Exploring substitutions in a minibinder for a Pseudoalteromonas protein

The target is a dephospho-CoA kinase/protein folding accessory domain-containing protein from Pseudoalteromonas, possibly a single domain of it.

Target sequence: MTKLTSNIAEYNPRWSEMYEFEKTRLTGILANDIKEIHHIGSTSIVGLAAKPEIDILIVISATNTNKDFTSKLVQLGYRRGNDLSKGHQFYKKDVNDVRTHKIHICIDGHSKVKKLIGFRNYLRANKKVREEYQALKYKLEMENQHGISEYLSKKGPFIQHVIQSAL

Starting binder sequence: QTLEEEFDELYEEFLKALKVLREFRKERDERRRRRGSDDDTEEDEKELERLSKAENKAYDKMAAIFFKLDRQ

Folding the sequences together gives this model.
Amino acid sequence: MTKLTSNIAEYNPRWSEMYEFEKTRLTGILANDIKEIHHIGSTSIVGLAAKPEIDILIVISATNTNKDFTSKLVQLGYRRGNDLSKGHQFYKKDVNDVRTHKIHICIDGHSKVKKLIGFRNYLRANKKVREEYQALKYKLEMENQHGISEYLSKKGPFIQHVIQSAL
Amino acid sequence: QTLEEEFDELYEEFLKALKVLREFRKERDERRRRRGSDDDTEEDEKELERLSKAENKAYDKMAAIFFKLDRQ
Repeated sequence: MTKLTSNIAEYNPRWSEMYEFEKTRLTGILANDIKEIHHIGSTSIVGLAAKPEIDILIVISATNTNKDFTSKLVQLGYRRGNDLSKGHQFYKKDVNDVRTHKIHICIDGHSKVKKLIGFRNYLRANKKVREEYQALKYKLEMENQHGISEYLSKKGPFIQHVIQSAL
Repeated sequence: QTLEEEFDELYEEFLKALKVLREFRKERDERRRRRGSDDDTEEDEKELERLSKAENKAYDKMAAIFFKLDRQ
């Protein structure tokens, strides 16, 4: 039977190392366009089991809202996805047909910047909440009948609650 | 050969390529400072391109196995 989502892996301390390698590569091609670059999402949280994808947030100047980074990012194997909102670009990297990295590029002041960083920081600091999130993810993976969209929608309320607590 | 052994070999190959690129960049930066110019010579541009492509190739090979291992 085909898996409905990627496996959830136990926390791997090399996820931070893989992020740092990718940060160096991104900084080399985007240079002065980057105001901030962050490891985000579950793989940025020590001790948290996660689907092994490196999520990256890049913050750029608000004056560059319409700047397209596709030609530079393709050099590292990224392709542009659908923008998630005004001022919030999304890029994806697959290696041998496996999703390995996702990049969010947000203009400075975009509401997702504080939400993404706040989510990470809150779970880094709150072991009980981190453990609750991990248990929820395993439960939802085991119970998932309809694939990734069902999994994501059922995680949403918990994620929203954490973001509200962090902000 | 196990996937873990393959990863270890590719990781070391990547680290070697990265080290060579970083050392070349340091030497190139010193040459630019001595010349008083931010421009690279044609020779440095060609070598930087070669080393950067080698580093990218080694990185992608290592990363492919890394994320495959994580999904076992």

Every structure and effect described here comes from computational prediction, and none was measured.

The first candidate carried L15->V in the binder's first helix, where leucine rested against the target's F21. Predicted affinity rose, and this became the working design. Valine kept the F21 contact, while binder R22 reached target T24 and binder D60 lost its salt bridge to target K93. These shifts do not clearly explain the gain.

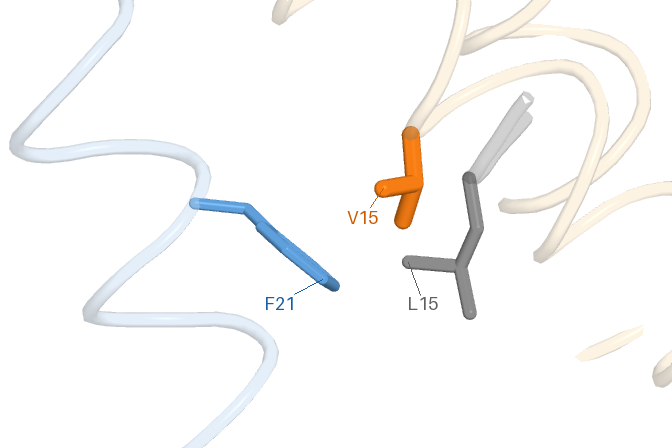
L15->V beside target F21, with the old side chain in gray, the new one in orange and target residues in blue. Throughout, dashed lines are the polar contacts of just the one model drawn; a bond that most other predictions lack is treated as absent in the text.

Next came Y11->R/E55->D. Y11, in the first helix, lay against target E17 and F21 and hydrogen-bonded to E17, while E55, in the second, formed a salt bridge with target R25. Computed binding went up, and both substitutions were kept. R11 preserved the packing and made a salt bridge to E17, despite the nearby positive charge of target R14. D55 still paired with target R25, and binder D8 now paired with R14. Better charge matching may have helped, though neither substitution can be credited alone.

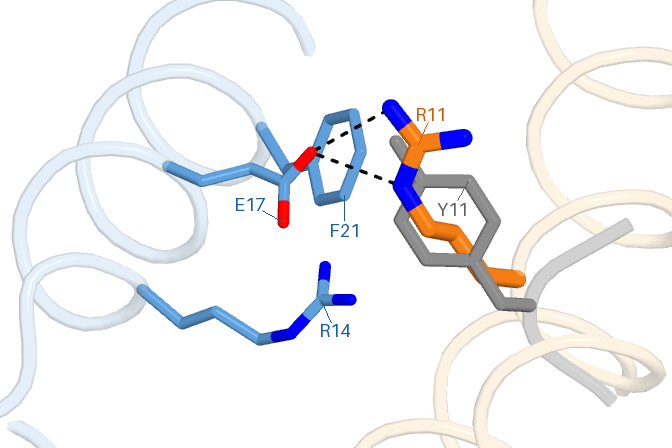
Y11->R with target R14, E17 and F21.

R11->W replaced the arginine that paired with target E17 and leaned on F21. Predicted affinity fell sharply. Tryptophan made contact with target R14, E17 and F21 but could not form the salt bridge, suggesting that charge matters more here than added ring surface.

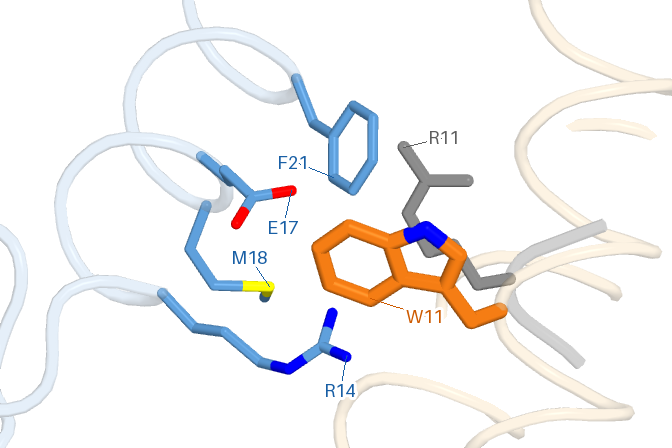
R11->W with target R14, E17, M18 and F21.

D8->N/R11->H changed the first-helix residues that formed salt bridges with target R14 and E17, respectively. The pair was predicted to be strongly deleterious. N8 hardly reached R14, and H11 kept its packing but offered E17 a hydrogen bond in place of the ion pair. Losing both charge pairings is a likely cause.

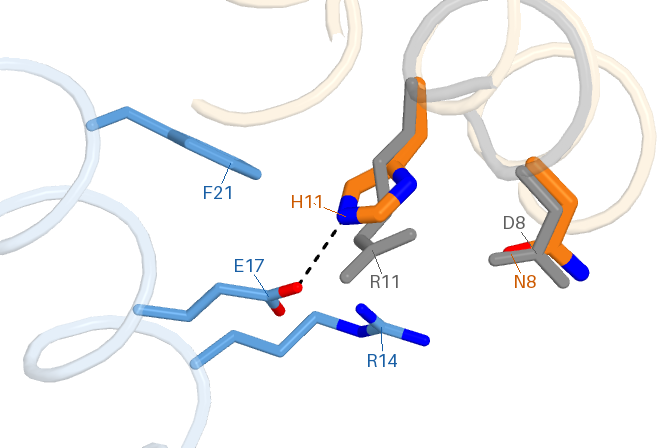
D8->N/R11->H with target R14, E17 and F21.

In the second helix, M62->E altered a methionine nestled against target M18 and F21. Computed binding dropped steeply. Glutamate lost F21 and only grazed M18. A carboxylate is costly to strip of water, and this greasy patch probably offered nothing in return.

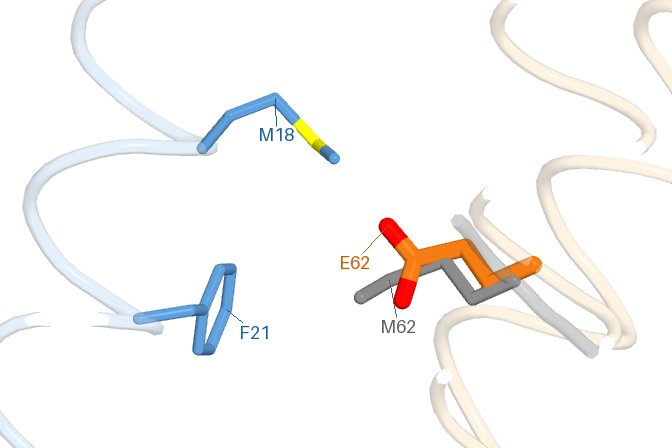
M62->E with target M18 and F21.

N56->I replaced a second-helix asparagine that hydrogen-bonded to target R25 and the backbone of target Q75. It was expected to reduce affinity greatly. Isoleucine, whose side chain cannot make such bonds, had only faint contact with either residue, so the site appears to need a well-placed polar group.

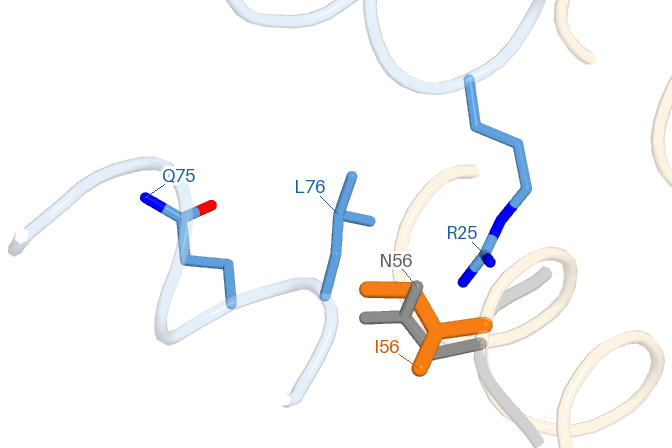
N56->I with target R25, Q75 and L76.

Y59->F/A64->Q also changed the second helix. Y59 hydrogen-bonded to target E22 and H101 and lay along target R25, while A64 only brushed target V95 and N96. The pair was predicted to be neutral and was not adopted. F59 gave up the hydrogen bonds but sat against target M18, R25 and H101, and Q64 reached N96. New packing may have offset the lost bonds.

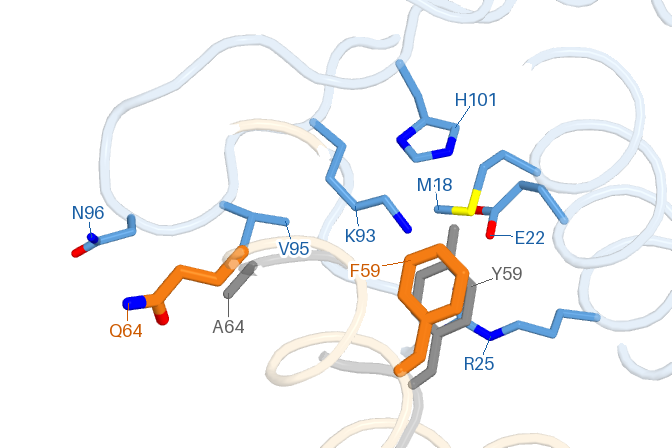
Y59->F/A64->Q with target M18, E22, R25, K93, V95, N96 and H101.

Near the end of that helix, D70->N changed an aspartate that hydrogen-bonded to target N12 and W15 and touched P52. Predicted affinity held steady, and the working design kept D70. Asparagine retained the W15 and P52 contacts, suggesting that neither the charge nor the N12 bond was essential.

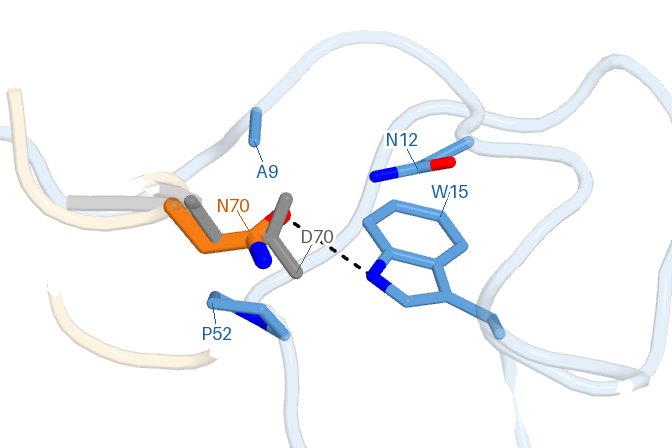
D70->N with target A9, N12, W15 and P52.

S52->L/F67->M combined changes at two second-helix sites. S52 had no consistent contact with the target, whereas F67 sat among target P52, I54, T100 and H101. Predicted affinity rose, and both were carried forward. L52 reached target I29 and Q75, M67 settled against target P52, V98 and T100, and binder D60 regained its salt bridge to K93. Either the added leucine surface or the more flexible methionine could have helped.

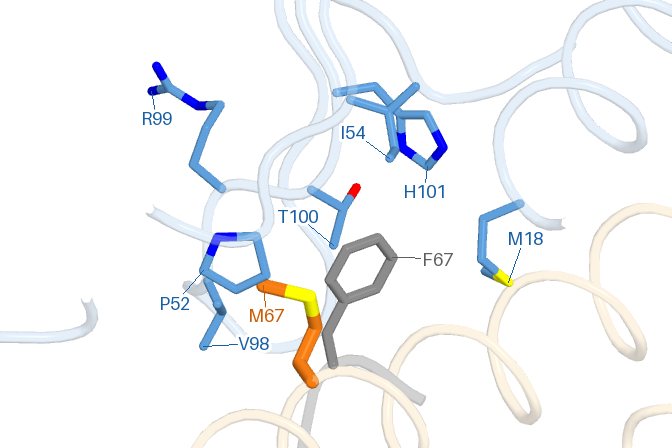
F67->M with target M18, P52, I54, V98, R99, T100 and H101.

R11->Y/L52->G restored the original tyrosine in place of the arginine that paired with target E17, and removed the leucine touching target I29 and Q75. Computed binding fell a long way. The binder could not be placed reliably, so no contacts explain the result. Tyrosine lacks arginine's charge and glycine tends to destabilize helices, and either could have contributed.

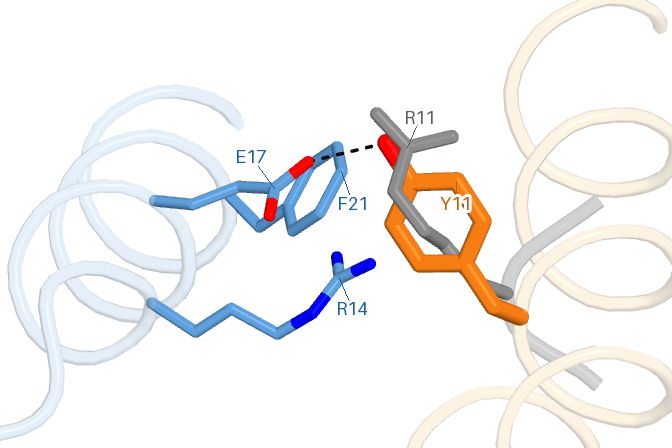
R11->Y with target R14, E17 and F21.

A63->V enlarged a second-helix alanine that only skimmed target M18. The substitution was predicted to be beneficial and joined the working design. Valine fitted against target V95, T100 and H101, apparently filling space that alanine had left empty. That seems to have outweighed a few contacts lost elsewhere, including that of binder L52 with target I29.

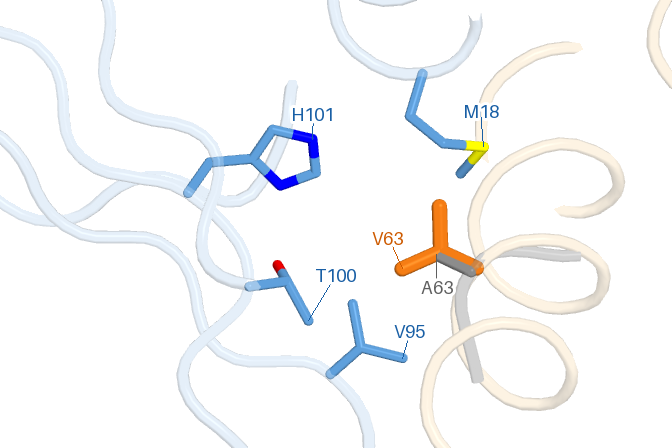
A63->V with target M18, V95, T100 and H101.

R25->W changed the binder's own R25, a first-helix residue resting on target G28. Computed binding was essentially unchanged, and arginine stayed. Tryptophan spread across target R25, G28 and I29, so a broader contact at this edge of the interface brought no evident benefit.

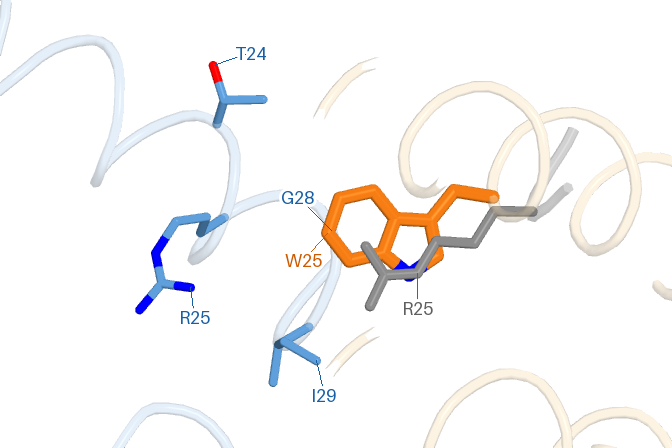
Binder R25->W with target T24, R25, G28 and I29.

D60->E lengthened the second-helix aspartate that paired with target K93 and touched V95. Predicted affinity fell. Glutamate carried the same charge, yet it missed K93 and scarcely met V95, and packing shifted around binder Y59, V63 and M67. The extra methylene probably fitted the local geometry less well.

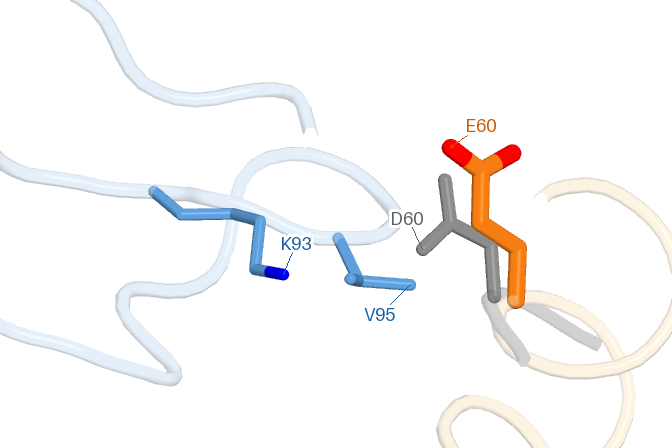
D60->E with target K93 and V95.

F14->H replaced a first-helix ring that lay against target F21 and R25. It was expected to reduce affinity. Histidine touched the same residues, but binder V15 lost contact with F21 and binder Y59 lost its hydrogen bond to target H101. A smaller, more polar ring may cover this surface less effectively.

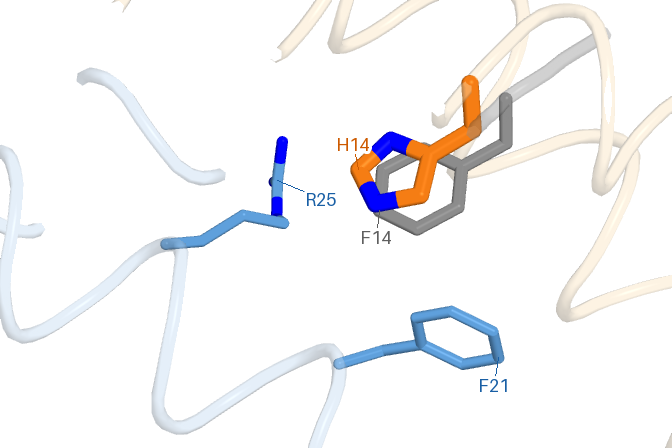
F14->H with target F21 and R25.

F7->H/F14->H paired that substitution with another in the first helix, where F7 rested on target R14 and M18. Computed binding went down sharply. H14 again met target F21 and R25, but H7 made only glancing contact with R14, and binder D8 lost its salt bridge. The loss exceeded that from F14->H alone, suggesting that F7 also contributes.

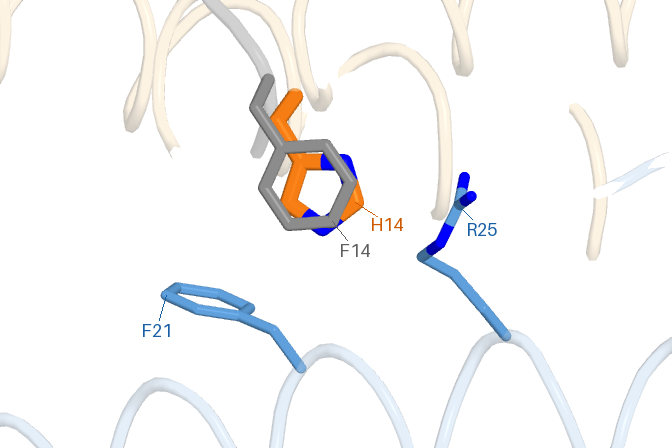
F14->H with target F21 and R25.

R25->A/D60->S shortened binder R25, which touched target G28, and binder D60, which engaged target K93 and V95. The combination was predicted to be deleterious. A25 was nearly out of reach of G28, S60 made no lasting contact, and binder Y59 lost some packing. Losing the D60 contacts would fit the D60->E result, but the two substitutions were not separated.

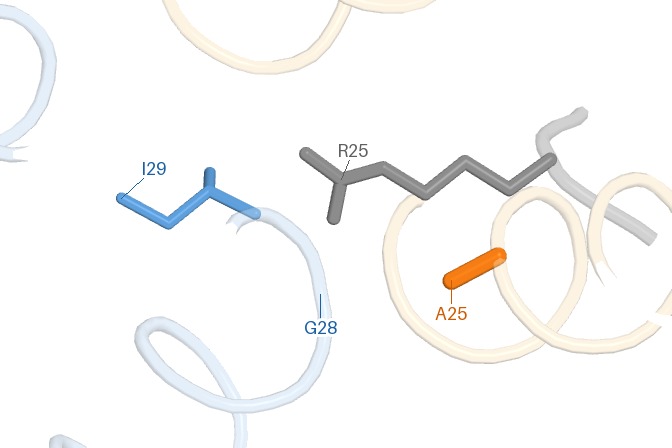
Binder R25->A with target G28 and I29.

N56->K put lysine in place of the asparagine bonded to target R25 and the Q75 backbone. Predicted affinity fell steeply. Lysine made neither bond and only brushed target R25, Q75, L76 and G77, while binder D60 lost its salt bridge. As with isoleucine, the missing hydrogen bonds are the likely cause, perhaps compounded here by a positive charge near target R25.

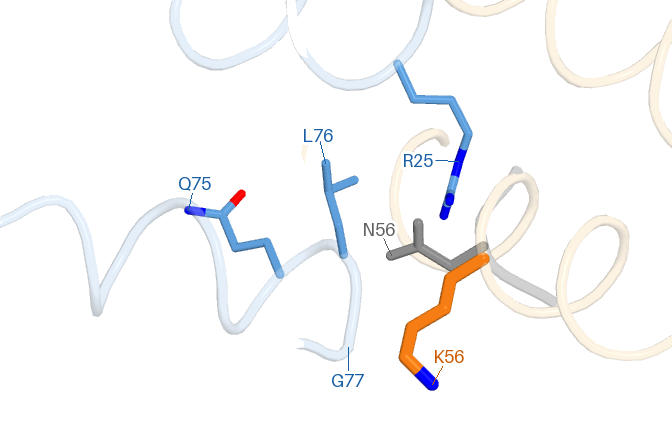
N56->K with target R25, Q75, L76 and G77.

The best design overall carried Y11->R/L15->V/S52->L/E55->D/A63->V/F67->M. Its interface was modelled with confidence, and its predicted affinity was far higher than that of the starting binder.

Final binder sequence: QTLEEEFDELREEFVKALKVLREFRKERDERRRRRGSDDDTEEDEKELERLLKADNKAYDKMVAIFMKLDRQ

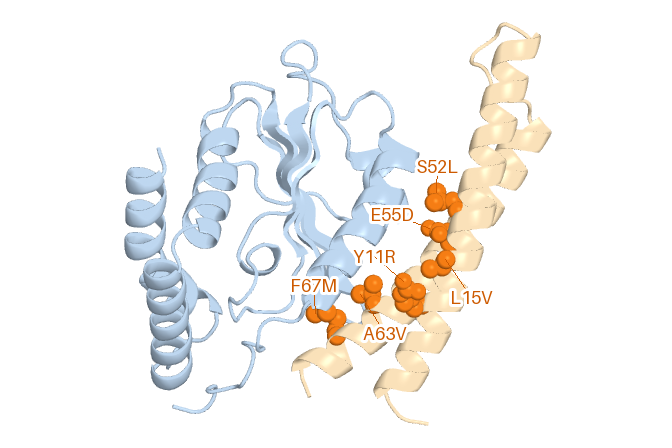
The final complex, with the target in pale blue, the binder in pale orange and side chains that differ from the start as orange spheres.

The predictions favor a nonpolar core over target M18 and F21, with phenylalanine at binder positions 7 and 14, valine at 15 and methionine at 62. Binder F66 also covers this region, though it was never varied. Valine at 63 suits the space beside target V95, T100 and H101. Leucine at 52 and methionine at 67 were favored as a pair.

Around that core, the predictions favor closely matched polar partners: binder R11 for target E17, N56 for target R25 and the Q75 backbone, and D60 for target K93. Binder D8 and D55 pair with target R14 and R25, although their individual contributions were not isolated. Binder positions 25 and 70, and 59 together with 64, tolerated some change without gain. The changes to avoid are an acidic side chain at 62, histidine in place of the phenylalanines at 7 and 14, an aromatic ring in place of R11, a longer acid at 60, and anything at 56 that gives up asparagine's hydrogen bonds.